The target was a B-like cyclin from the flowering-plant group Pentapetalae, or possibly a single domain of that protein. Its site was a mostly helical surface where aromatic and aliphatic side chains lay among lysines and arginines.

Target sequence: MIYTTIDTFYLTDQQLTNSPSRKDGIDEATETTLRIYGCDLIQESGILLRLPQAVIATAQVLFHRFYCKKSFAQFNVKKVAASCVWLASKLEENPRKARQVLIIFHRMECKRENLPMEYLDFYSKV

Starting minibinder, 65 residues: QEERIEILVAAMRELAKKTGNPEAAEELETLADEVEKDDDDDDDTEFFAIAFIIILDVLPPFPPQ

In silico complex, binder last:
Amino acid sequence: MIYTTIDTFYLTDQQLTNSPSRKDGIDEATETTLRIYGCDLIQESGILLRLPQAVIATAQVLFHRFYCKKSFAQFNVKKVAASCVWLASKLEENPRKARQVLIIFHRMECKRENLPMEYLDFYSKV
Amino acid sequence: QEERIEILVAAMRELAKKTGNPEAAEELETLADEVEKDDDDDDDTEFFAIAFIIILDVLPPFPPQ
């Protein structure tokens, strides 16, 4: 039943159209962009934290599952990504301190300030 | 601020006592300990609240096995 489990844990097209984000008025293209952005943050932070790829993958799964149940309008992508990385490290028995994870995300944010992140003002959307 | 953090910690520990899932209980107690030990500022409140939600709602035992 491996394929059934995959279908159950990852969104079908119908589940994506009924997500809490869509109910809050966030369209599919914006949701897809935010999911890609969050997975990129998780990947980069995992590399900087020297986490194995298995931990990074688990964090990305947790990130996607979170936003199946919660709205991008209600929960900041950066903070969710950080929480996913921290928790995934703990689950895979390769723990990092919460402060270490938060510092790495802060450093990534400072480095990306040369990019106009304010164009992606979805962190402060109503 | 610190009051919101104390409320969050109390909720984590209370739920850890009530859950029937010992792995979830362990994660909730560990999370509560991390939040109490954190000597950083208010930025951490949402981080730990999100981790709490992940433990409760997103992190099931993998049902196939």
């Amino acid at each position: 039943m491996i394929y059934t489990t995959i279908d159950t844990f990852y969104l079908t097209d119908q589940q994506l159209t009924n997500s809490p984000s869509r109910k809050d008025g966030i369209d599919e293209a914006t949701e897809t962009t935010l999911r890609i952005y969050g997975c990129d943050l998780i990947q980069e932070s995992g590399i900087l934290l020297r986490l194995p790829q298995a931990v990074i993958a688990t964090a990305q799964v947790l990130f996607h599952r979170f936003y199946c149940k919660k709205s991008f309008a209600q929960f900041n992508v950066k903070k969710v990504a950080a929480s996913c990385v921290w928790l995934a490290s703990k689950l895979e028995e390769n723990p990092r301190k919460a402060r270490q994870v938060l510092i790495i995300f802060h450093r990534m944010e400072c480095k990306r300030e040369n990019l106009p992140m304010e164009y992606l003002d979805f962190y402060s959307k109503v | 601020q610190e009051e919101r953090i104390e409320i969050l910690v109390a909720a984590m520990r209370e739920l850890a006592k009530k859950t029937g899932n010992p792995e979830a209980a362990e994660e909730l107690e560990t999370l509560a300990d991390e939040v109490e030990k954190d000597d950083d500022d208010d930025d951490d409140t949402e981080f730990f609240a999100i981790a709490f939600i992940i433990i409760l709602d997103v992190l099931p035992p993998f049902p196939p096995q």

All structures and effects here were computed, not measured, with each effect resting on how a structure prediction model scored the interface.

In the starting design, binder helix 3 lay along target Phe66, Ser83, Trp86 and Leu87, while helix 2 met target Trp86, Lys90 and Leu91. Each mutant was made from, and compared with, the best design so far, called the template.

Changing binder phenylalanine 47 to histidine made the modelled interface deteriorate. From helix 3, the phenyl ring had rested against target Ala82, Ser83, Trp86, Ala98 and Leu102. An imidazole ring may have fitted that spot poorly, but the mutant could not be placed reliably, so the cause remained uncertain. The starting design stayed the template.

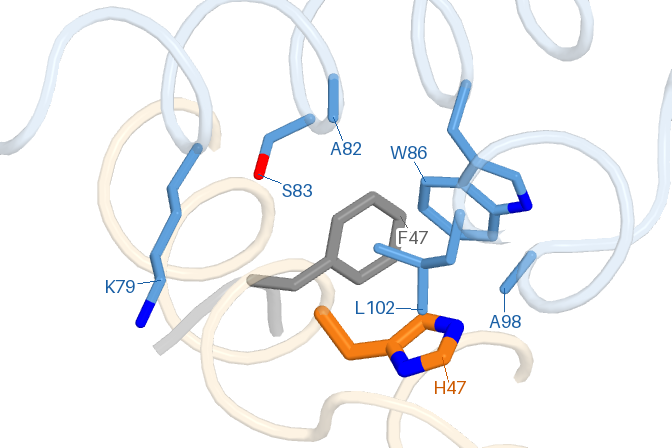
Phenylalanine 47 to histidine, overlaid on the earlier pose near target Ser83, Trp86 and Leu102, with the old side chain gray, the new one orange and target residues blue. The close-ups each come from a single predicted structure, whose polar contacts are dashed; only those that persist from model to model count as bonds in the text.

The next mutant combined threonine 30 to aspartate, aspartate 43 to alanine, aspartate 44 to leucine and phenylalanine 47 to isoleucine, and it ranked higher. On helix 2, Asp30 added a salt bridge to target Lys90. On helix 3, Asp44 had only grazed target Leu102, whereas Leu44 lay against Ala98, Arg99 and Leu102, plausibly a better match for that largely nonpolar patch. Ala43 brushed target Leu102, and Ile47 kept the old ring's contacts except Trp86 and Ala98.

Elsewhere, binder Glu27 gained a salt bridge to target Lys90, and binder Asp41 replaced Asp40 as the partner of target Arg99. No single substitution could be credited, and all four entered the template.

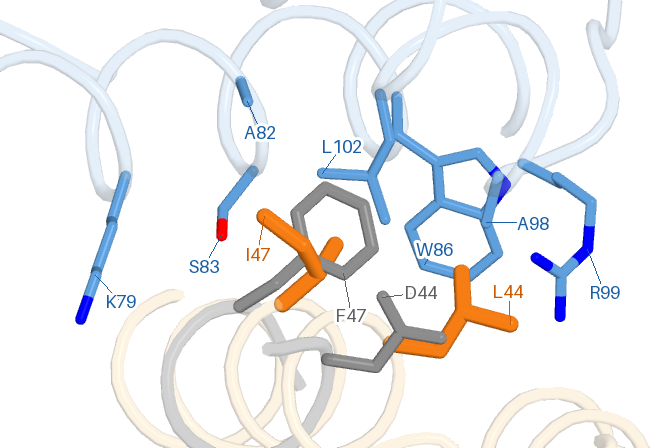
Phenylalanine 47 to isoleucine and aspartate 44 to leucine, with target Ser83, Ala98, Arg99 and Leu102.

Glutamate 27 to glutamine with phenylalanine 48 to lysine was predicted to be tolerated. Neutral Gln27 lost the salt bridge to target Lys90, but binder Glu34 formed one, perhaps compensating. Lys48 still touched target Trp86, though no longer Ala98. The template was unchanged.

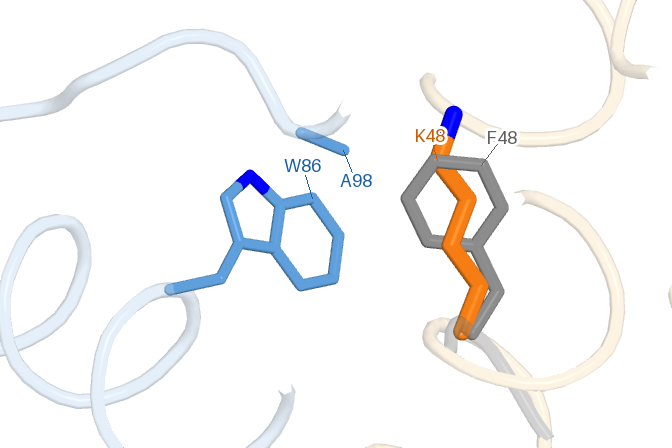
Phenylalanine 48 to lysine, beside target Trp86 and Ala98.

A mutant carrying phenylalanine 48 to tyrosine, alanine 51 to threonine and isoleucine 55 to tyrosine scored level with the template. These helix 3 positions kept their partners among target Trp86, Leu87 and Ala98, and the larger Thr51 now reached Leu87. Binder Glu27, however, lost its hold on target Lys90 and Leu91. Gains and losses may have cancelled, and nothing was carried forward.

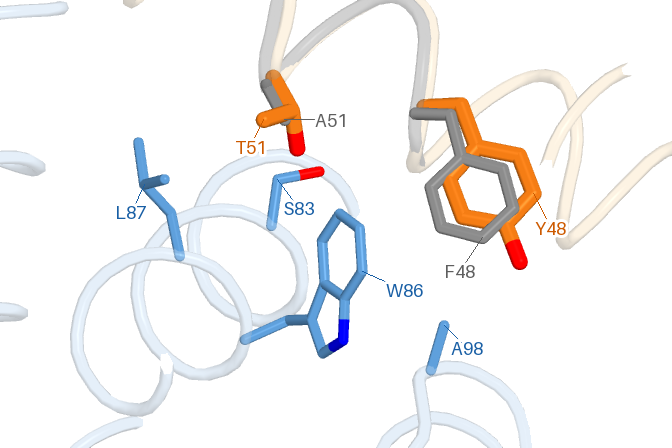
Alanine 51 to threonine and phenylalanine 48 to tyrosine, near target Trp86, Leu87 and Ala98.

Isoleucine 54 to methionine left predicted affinity about the same and was not kept. Ile54, on helix 3, sat among target Leu62, Phe66, Ser83, Cys84 and Leu87. Methionine retained all but Leu62, suggesting that this hydrophobic pocket could accept another nonpolar chain of similar size.

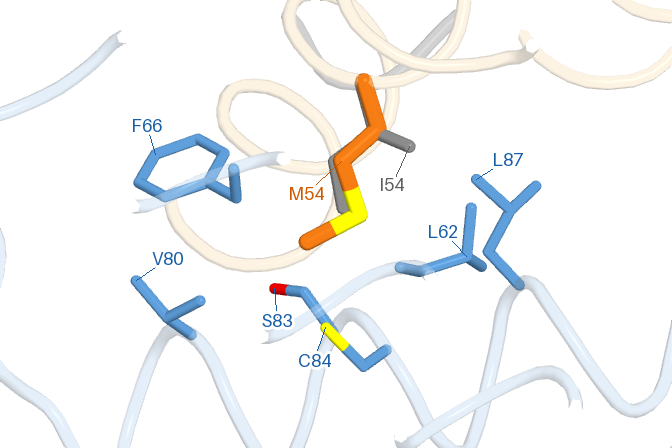
Isoleucine 54 to methionine, among target Leu62, Phe66, Cys84 and Leu87.

With glutamate 34 to aspartate, leucine 44 to isoleucine and glutamate 46 to lysine, the modelled interface deteriorated sharply. In the template, Glu34 touched target Trp86, Leu44 covered the patch around target Leu102, and Glu46 paired with target Lys79. The mutant had no dependable placement and was dropped. Repulsion between binder Lys46 and target Lys79 was a plausible cause, though the two subtler substitutions could have contributed.

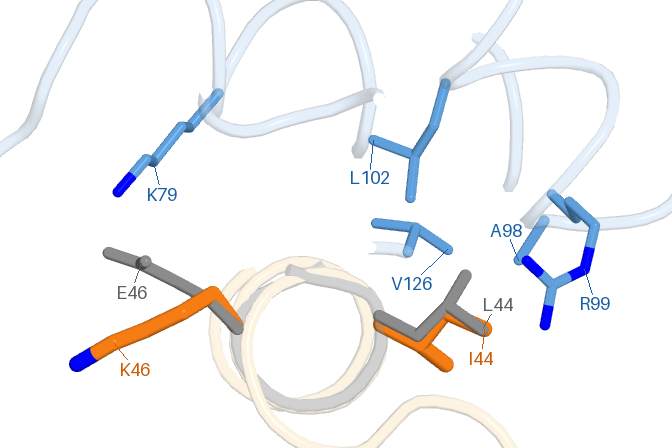
Leucine 44 to isoleucine and glutamate 46 to lysine, with target Lys79, Arg99 and Leu102.

Glutamate 46 to glutamine plus isoleucine 54 to leucine ranked alongside the template, which stayed in place. Gln46 exchanged the salt bridge with target Lys79 for a hydrogen bond, so a neutral polar partner seemed sufficient. Leu54, like methionine, occupied the hydrophobic pocket without reaching target Leu62.

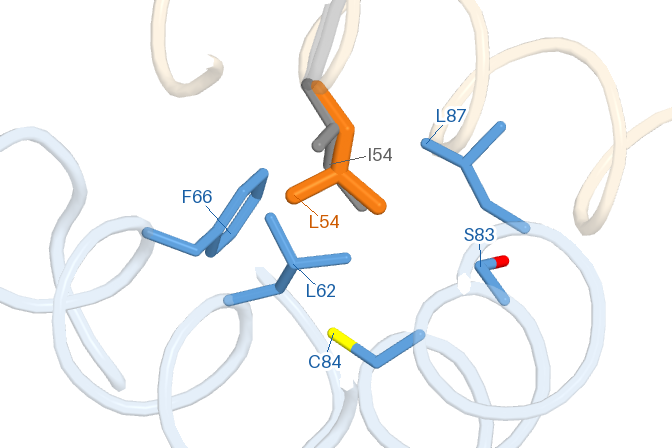
Isoleucine 54 to leucine, among target Leu62, Phe66, Cys84 and Leu87.

After glutamate 27 to tyrosine and aspartate 41 to isoleucine, predicted affinity decreased. Tyr27 still met target Leu91 but made no salt bridge to Lys90, and Ile41, in the loop before helix 3, lost the one to target Arg99. Since Gln27 had been tolerated, lost charge at position 27 seemed an insufficient explanation. The bulky ring or the loop substitution may have mattered, and neither was retained.

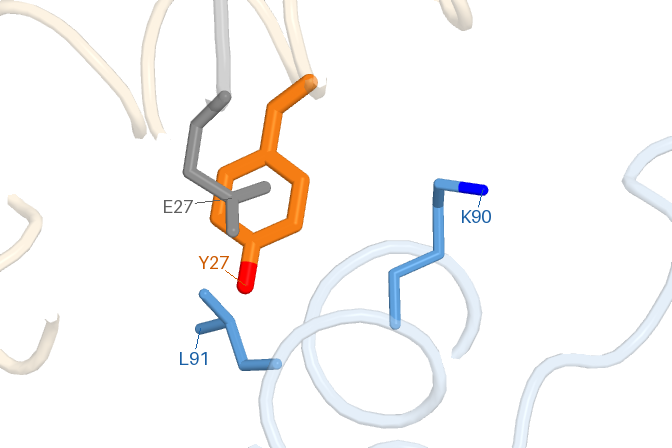
Glutamate 27 to tyrosine, beside target Lys90 and Leu91.

Isoleucine 50 to tryptophan, isoleucine 54 to methionine and aspartate 57 to phenylalanine together scored far below the template, with no trustworthy arrangement of the complex. Ile50 had nestled among target Phe66, Lys79, Val80 and Ser83, while Asp57 had made a salt bridge to target Lys70 and a backbone hydrogen bond with Lys69. Because Met54 alone was tolerated, crowding by tryptophan or loss of the aspartate was the likelier cause.

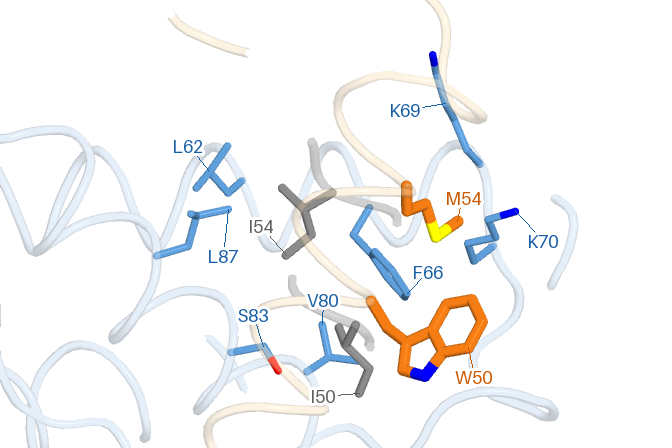
Isoleucine 54 to methionine and isoleucine 50 to tryptophan, overlaid on the earlier pose near target Phe66, Val80 and Ser83.

The combination of phenylalanine 48 to glutamine, isoleucine 54 to phenylalanine and isoleucine 55 to glutamate was predicted to be severely damaging. The original residues had covered nonpolar target surface including Phe66, Trp86 and Leu87, and the mutant's position was unresolved. Phe54 may have overfilled its pocket, or Glu55 may have brought a charge against target Leu87. The template stood.

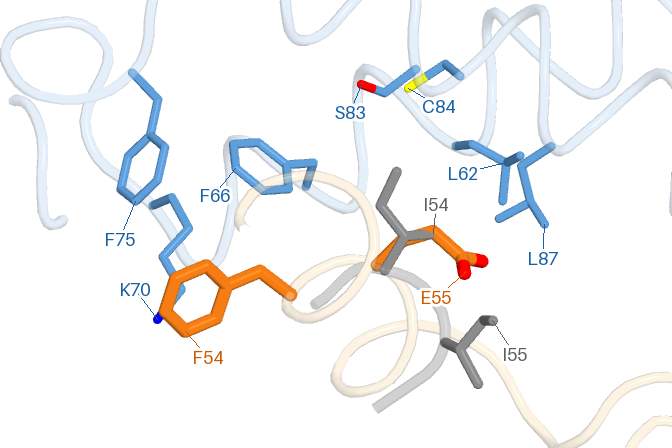
Isoleucine 54 to phenylalanine and isoleucine 55 to glutamate, with target Leu62, Phe66 and Leu87.

Glutamate 46 to leucine with isoleucine 54 to leucine ranked far lower and gave no reliable binding geometry. This mutant differed from the tolerated Gln46 and Leu54 pair only at position 46, which implicated Leu46, at least in this background. Leucine can offer target Lys79 neither a salt bridge nor a side-chain hydrogen bond, so that lysine apparently needed a polar partner.

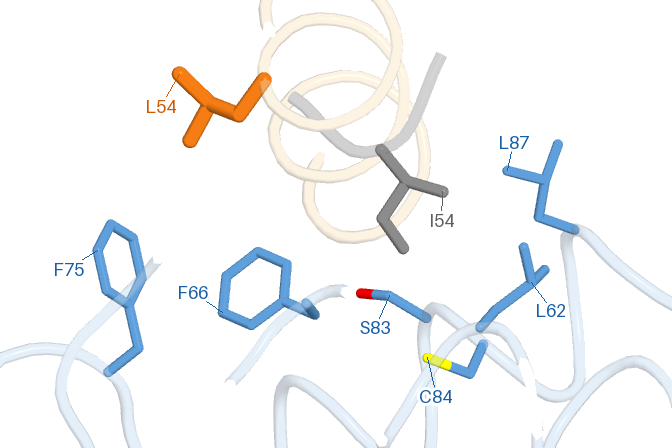
Isoleucine 54 to leucine, overlaid on the earlier pose among target Leu62, Phe66 and Leu87.

Aspartate 30 to asparagine, valine 58 to alanine and proline 60 to valine scored about the same as the template and were not adopted. Asn30 only skimmed target Lys90, and the small Ala58 left target Leu62, Arg65 and Phe66 for Ile2. Val60 made a backbone hydrogen bond with target Lys69, while binder Glu23 and Ile55 reached the start of the target chain. These new contacts may have offset the losses.

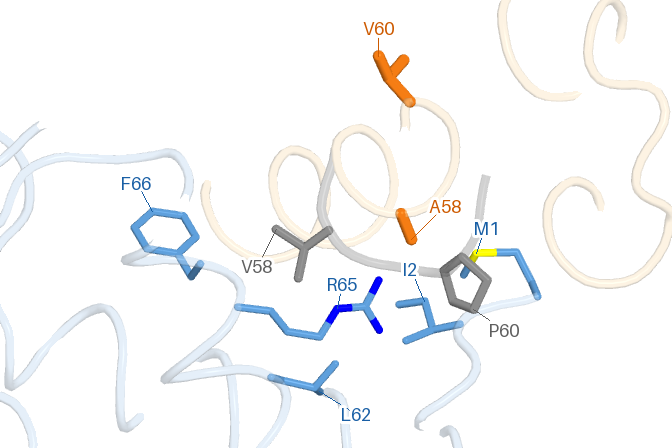
Valine 58 to alanine and proline 60 to valine, near target Ile2, Leu62, Arg65 and Phe66.

When glutamate 34 to tryptophan, isoleucine 47 to phenylalanine and aspartate 57 to glutamine were combined, predicted affinity decreased steeply. No credible complex emerged, and the template was retained. Phe47 had been accommodated in the starting design, so suspicion fell more on the bulk of Trp34 beside target Trp86, or on removing the charge that faced target Lys70. Neither effect was isolated.

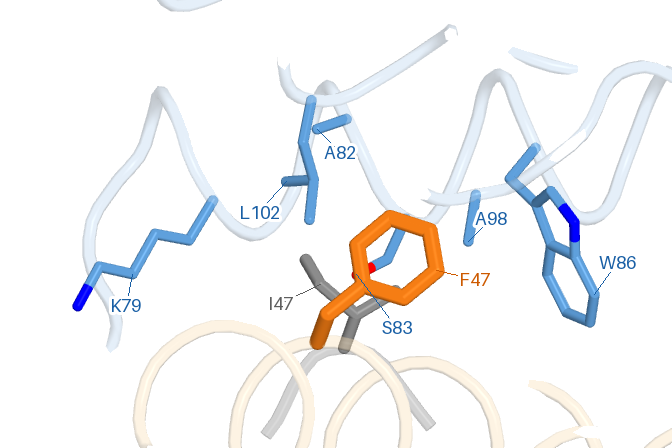
Isoleucine 47 to phenylalanine, with target Ala82, Ser83, Trp86 and Leu102.

On its own, glutamate 46 to glutamine was predicted to be tolerated. The amide again lay against target Lys79 and hydrogen-bonded to it, supporting the inference that polar pairing mattered more here than negative charge. The template kept Glu46.

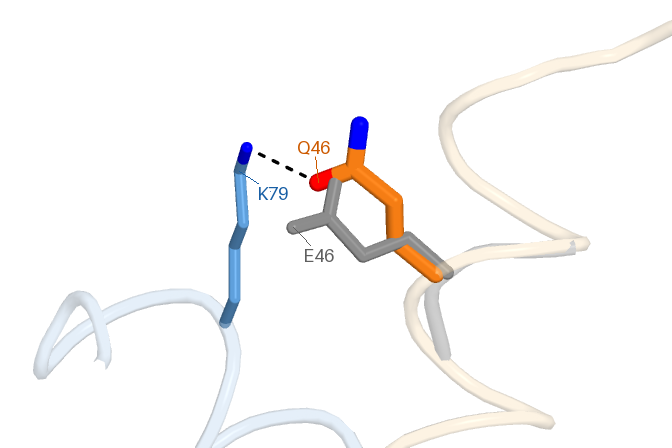
Glutamate 46 to glutamine, beside target Lys79.

Aspartate 41 to threonine with isoleucine 53 to alanine made little difference to the ranking. Thr41 gave up the salt bridge to target Arg99 and touched Val126, while Ala53 lost most of the isoleucine's contact with target Phe66 and Phe75. Binder Ala43 and Glu46 newly met target Phe122, possibly making up the difference. Neither substitution was kept.

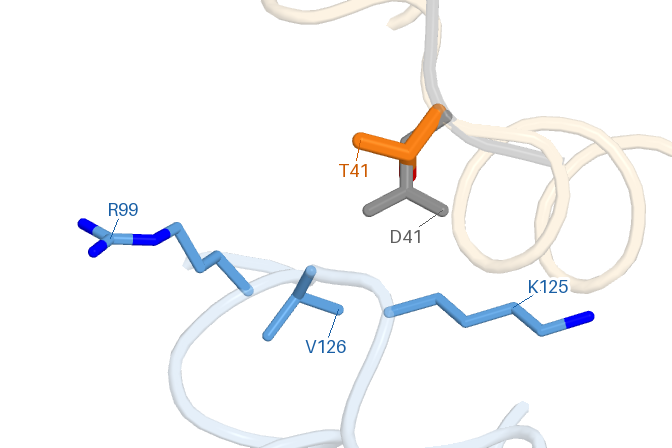
Aspartate 41 to threonine, near target Arg99, Lys125 and Val126.

With valine 35 to alanine, the modelled interface improved. Neither residue at this helix 2 position made sustained contact with the target, and the only gain was a distant backbone hydrogen bond between binder Val58 and target Arg65. The binder's helices may have settled differently, but the contacts gave no direct explanation. Ala35 joined the template.

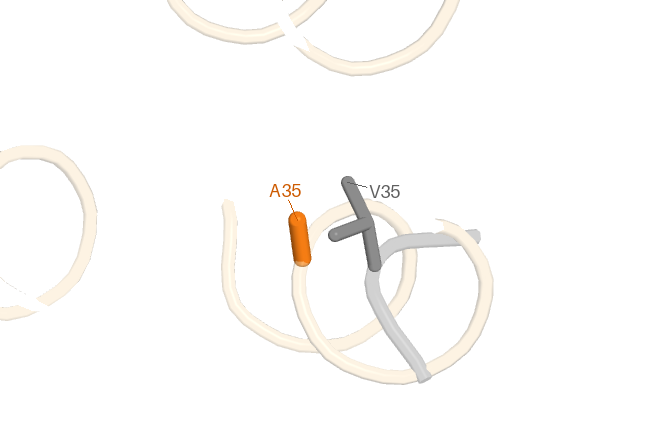
Valine 35 to alanine, with no target residue near enough to be drawn.

Isoleucine 47 to asparagine together with leucine 56 to lysine scored above that template. Ile47 had leaned on target Ala82, Ser83 and Leu102. Asn47 gave up this packing, kept the backbone hydrogen bond with target Ser83 and added another hydrogen bond to it, a pairing that plausibly suited a small amide. Position 56 stayed clear of the target, although an indirect contribution could not be excluded. Both substitutions were carried forward.

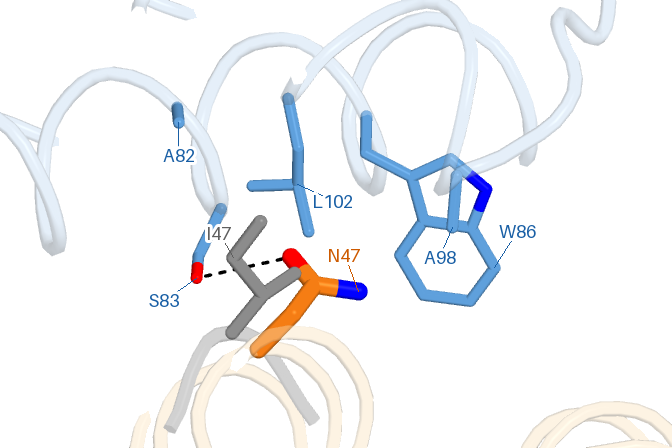
Isoleucine 47 to asparagine, with target Ala82, Ser83 and Leu102.

Glutamate 27 to leucine, leucine 31 to valine and proline 60 to alanine were jointly predicted to be advantageous. Leu27 extended its position's nonpolar contact from target Leu91 to Leu87, while binder Glu34 took over the lost salt bridge to target Lys90. Val31 still met target Trp86, and position 60 had no lasting target contact before or after. Added hydrophobic cover with preserved charge pairing may have explained the gain, and all three entered the template.

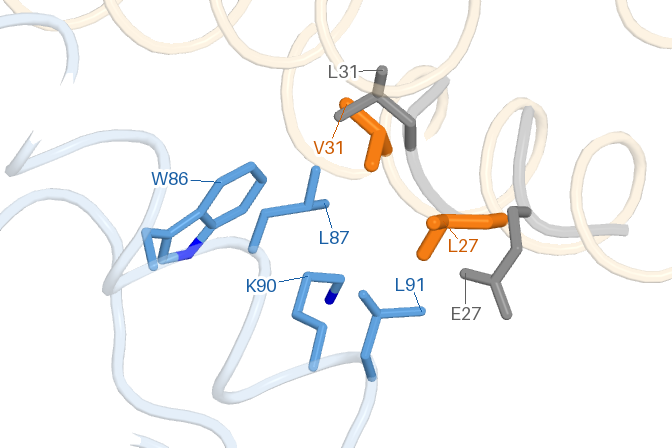
Glutamate 27 to leucine and leucine 31 to valine, with target Trp86, Leu87, Lys90 and Leu91.

A mutant with aspartate 30 to asparagine, glutamate 34 to histidine, aspartate 41 to methionine and isoleucine 50 to valine ranked far lower and was discarded. Target Lys90 lost its salt bridges, keeping a hydrogen bond from Asn30 and a glancing contact from His34. The shorter Val50 no longer reached target Lys79, while position 41 was off the interface either way. Asn30 had been tolerated in an earlier background, so removing both helix 2 acids, thinning the packing at position 50, or the two together probably mattered.

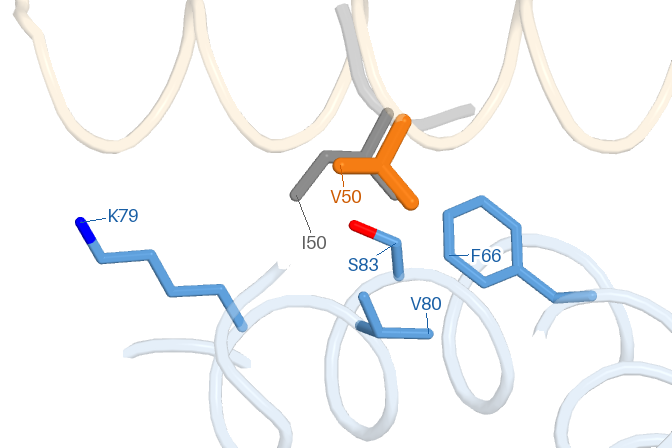
Isoleucine 50 to valine, among target Phe66, Lys79, Val80 and Ser83.

The best design overall ranked far above the start. It differed from it by carrying Leu27, Asp30, Val31, Ala35, Ala43, Leu44, Asn47, Lys56 and Ala60, and its interface was predicted with confidence.

Final sequence: QEERIEILVAAMRELAKKTGNPEAAELLEDVADEAEKDDDDDALTENFAIAFIIIKDVLAPFPPQ

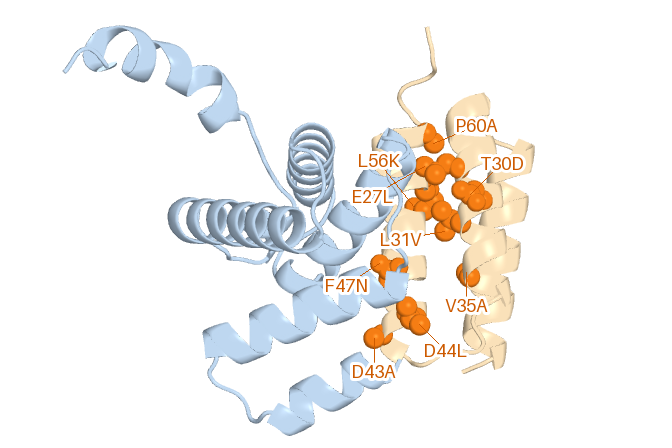
The whole final complex, with the target pale blue, the binder pale orange and side chains that differ from the start as orange spheres.

Against this target, the predictions favored a helix 3 face built largely from medium-sized aliphatic side chains: binder Leu44 by target Ala98 and Leu102, Ile50 by target Val80, Ile54 between target Phe66 and Leu87, and Ile55 on target Leu87. Position 54 also accepted methionine or leucine. Within that face, the best design placed a small hydrogen-bonding residue, Asn47, at target Ser83. Helix 2 extended the nonpolar cover through Leu27 and Val31, with alanine preferred to valine at position 35.

Around this core, the predictions favored partners for the target's lysines: glutamate or glutamine at binder position 46 for Lys79, acids at 30 and 34 for Lys90, and aspartate at 57 for Lys70. They argued most directly against histidine at 47 and leucine at 46. With less certainty, because the substitutions came in groups, they disfavored lysine at 46, large aromatics at 34, 50 or 54, a shorter chain at 50, a charge at 55, and removal of the acid at 57 or of those at 30 and 34 together.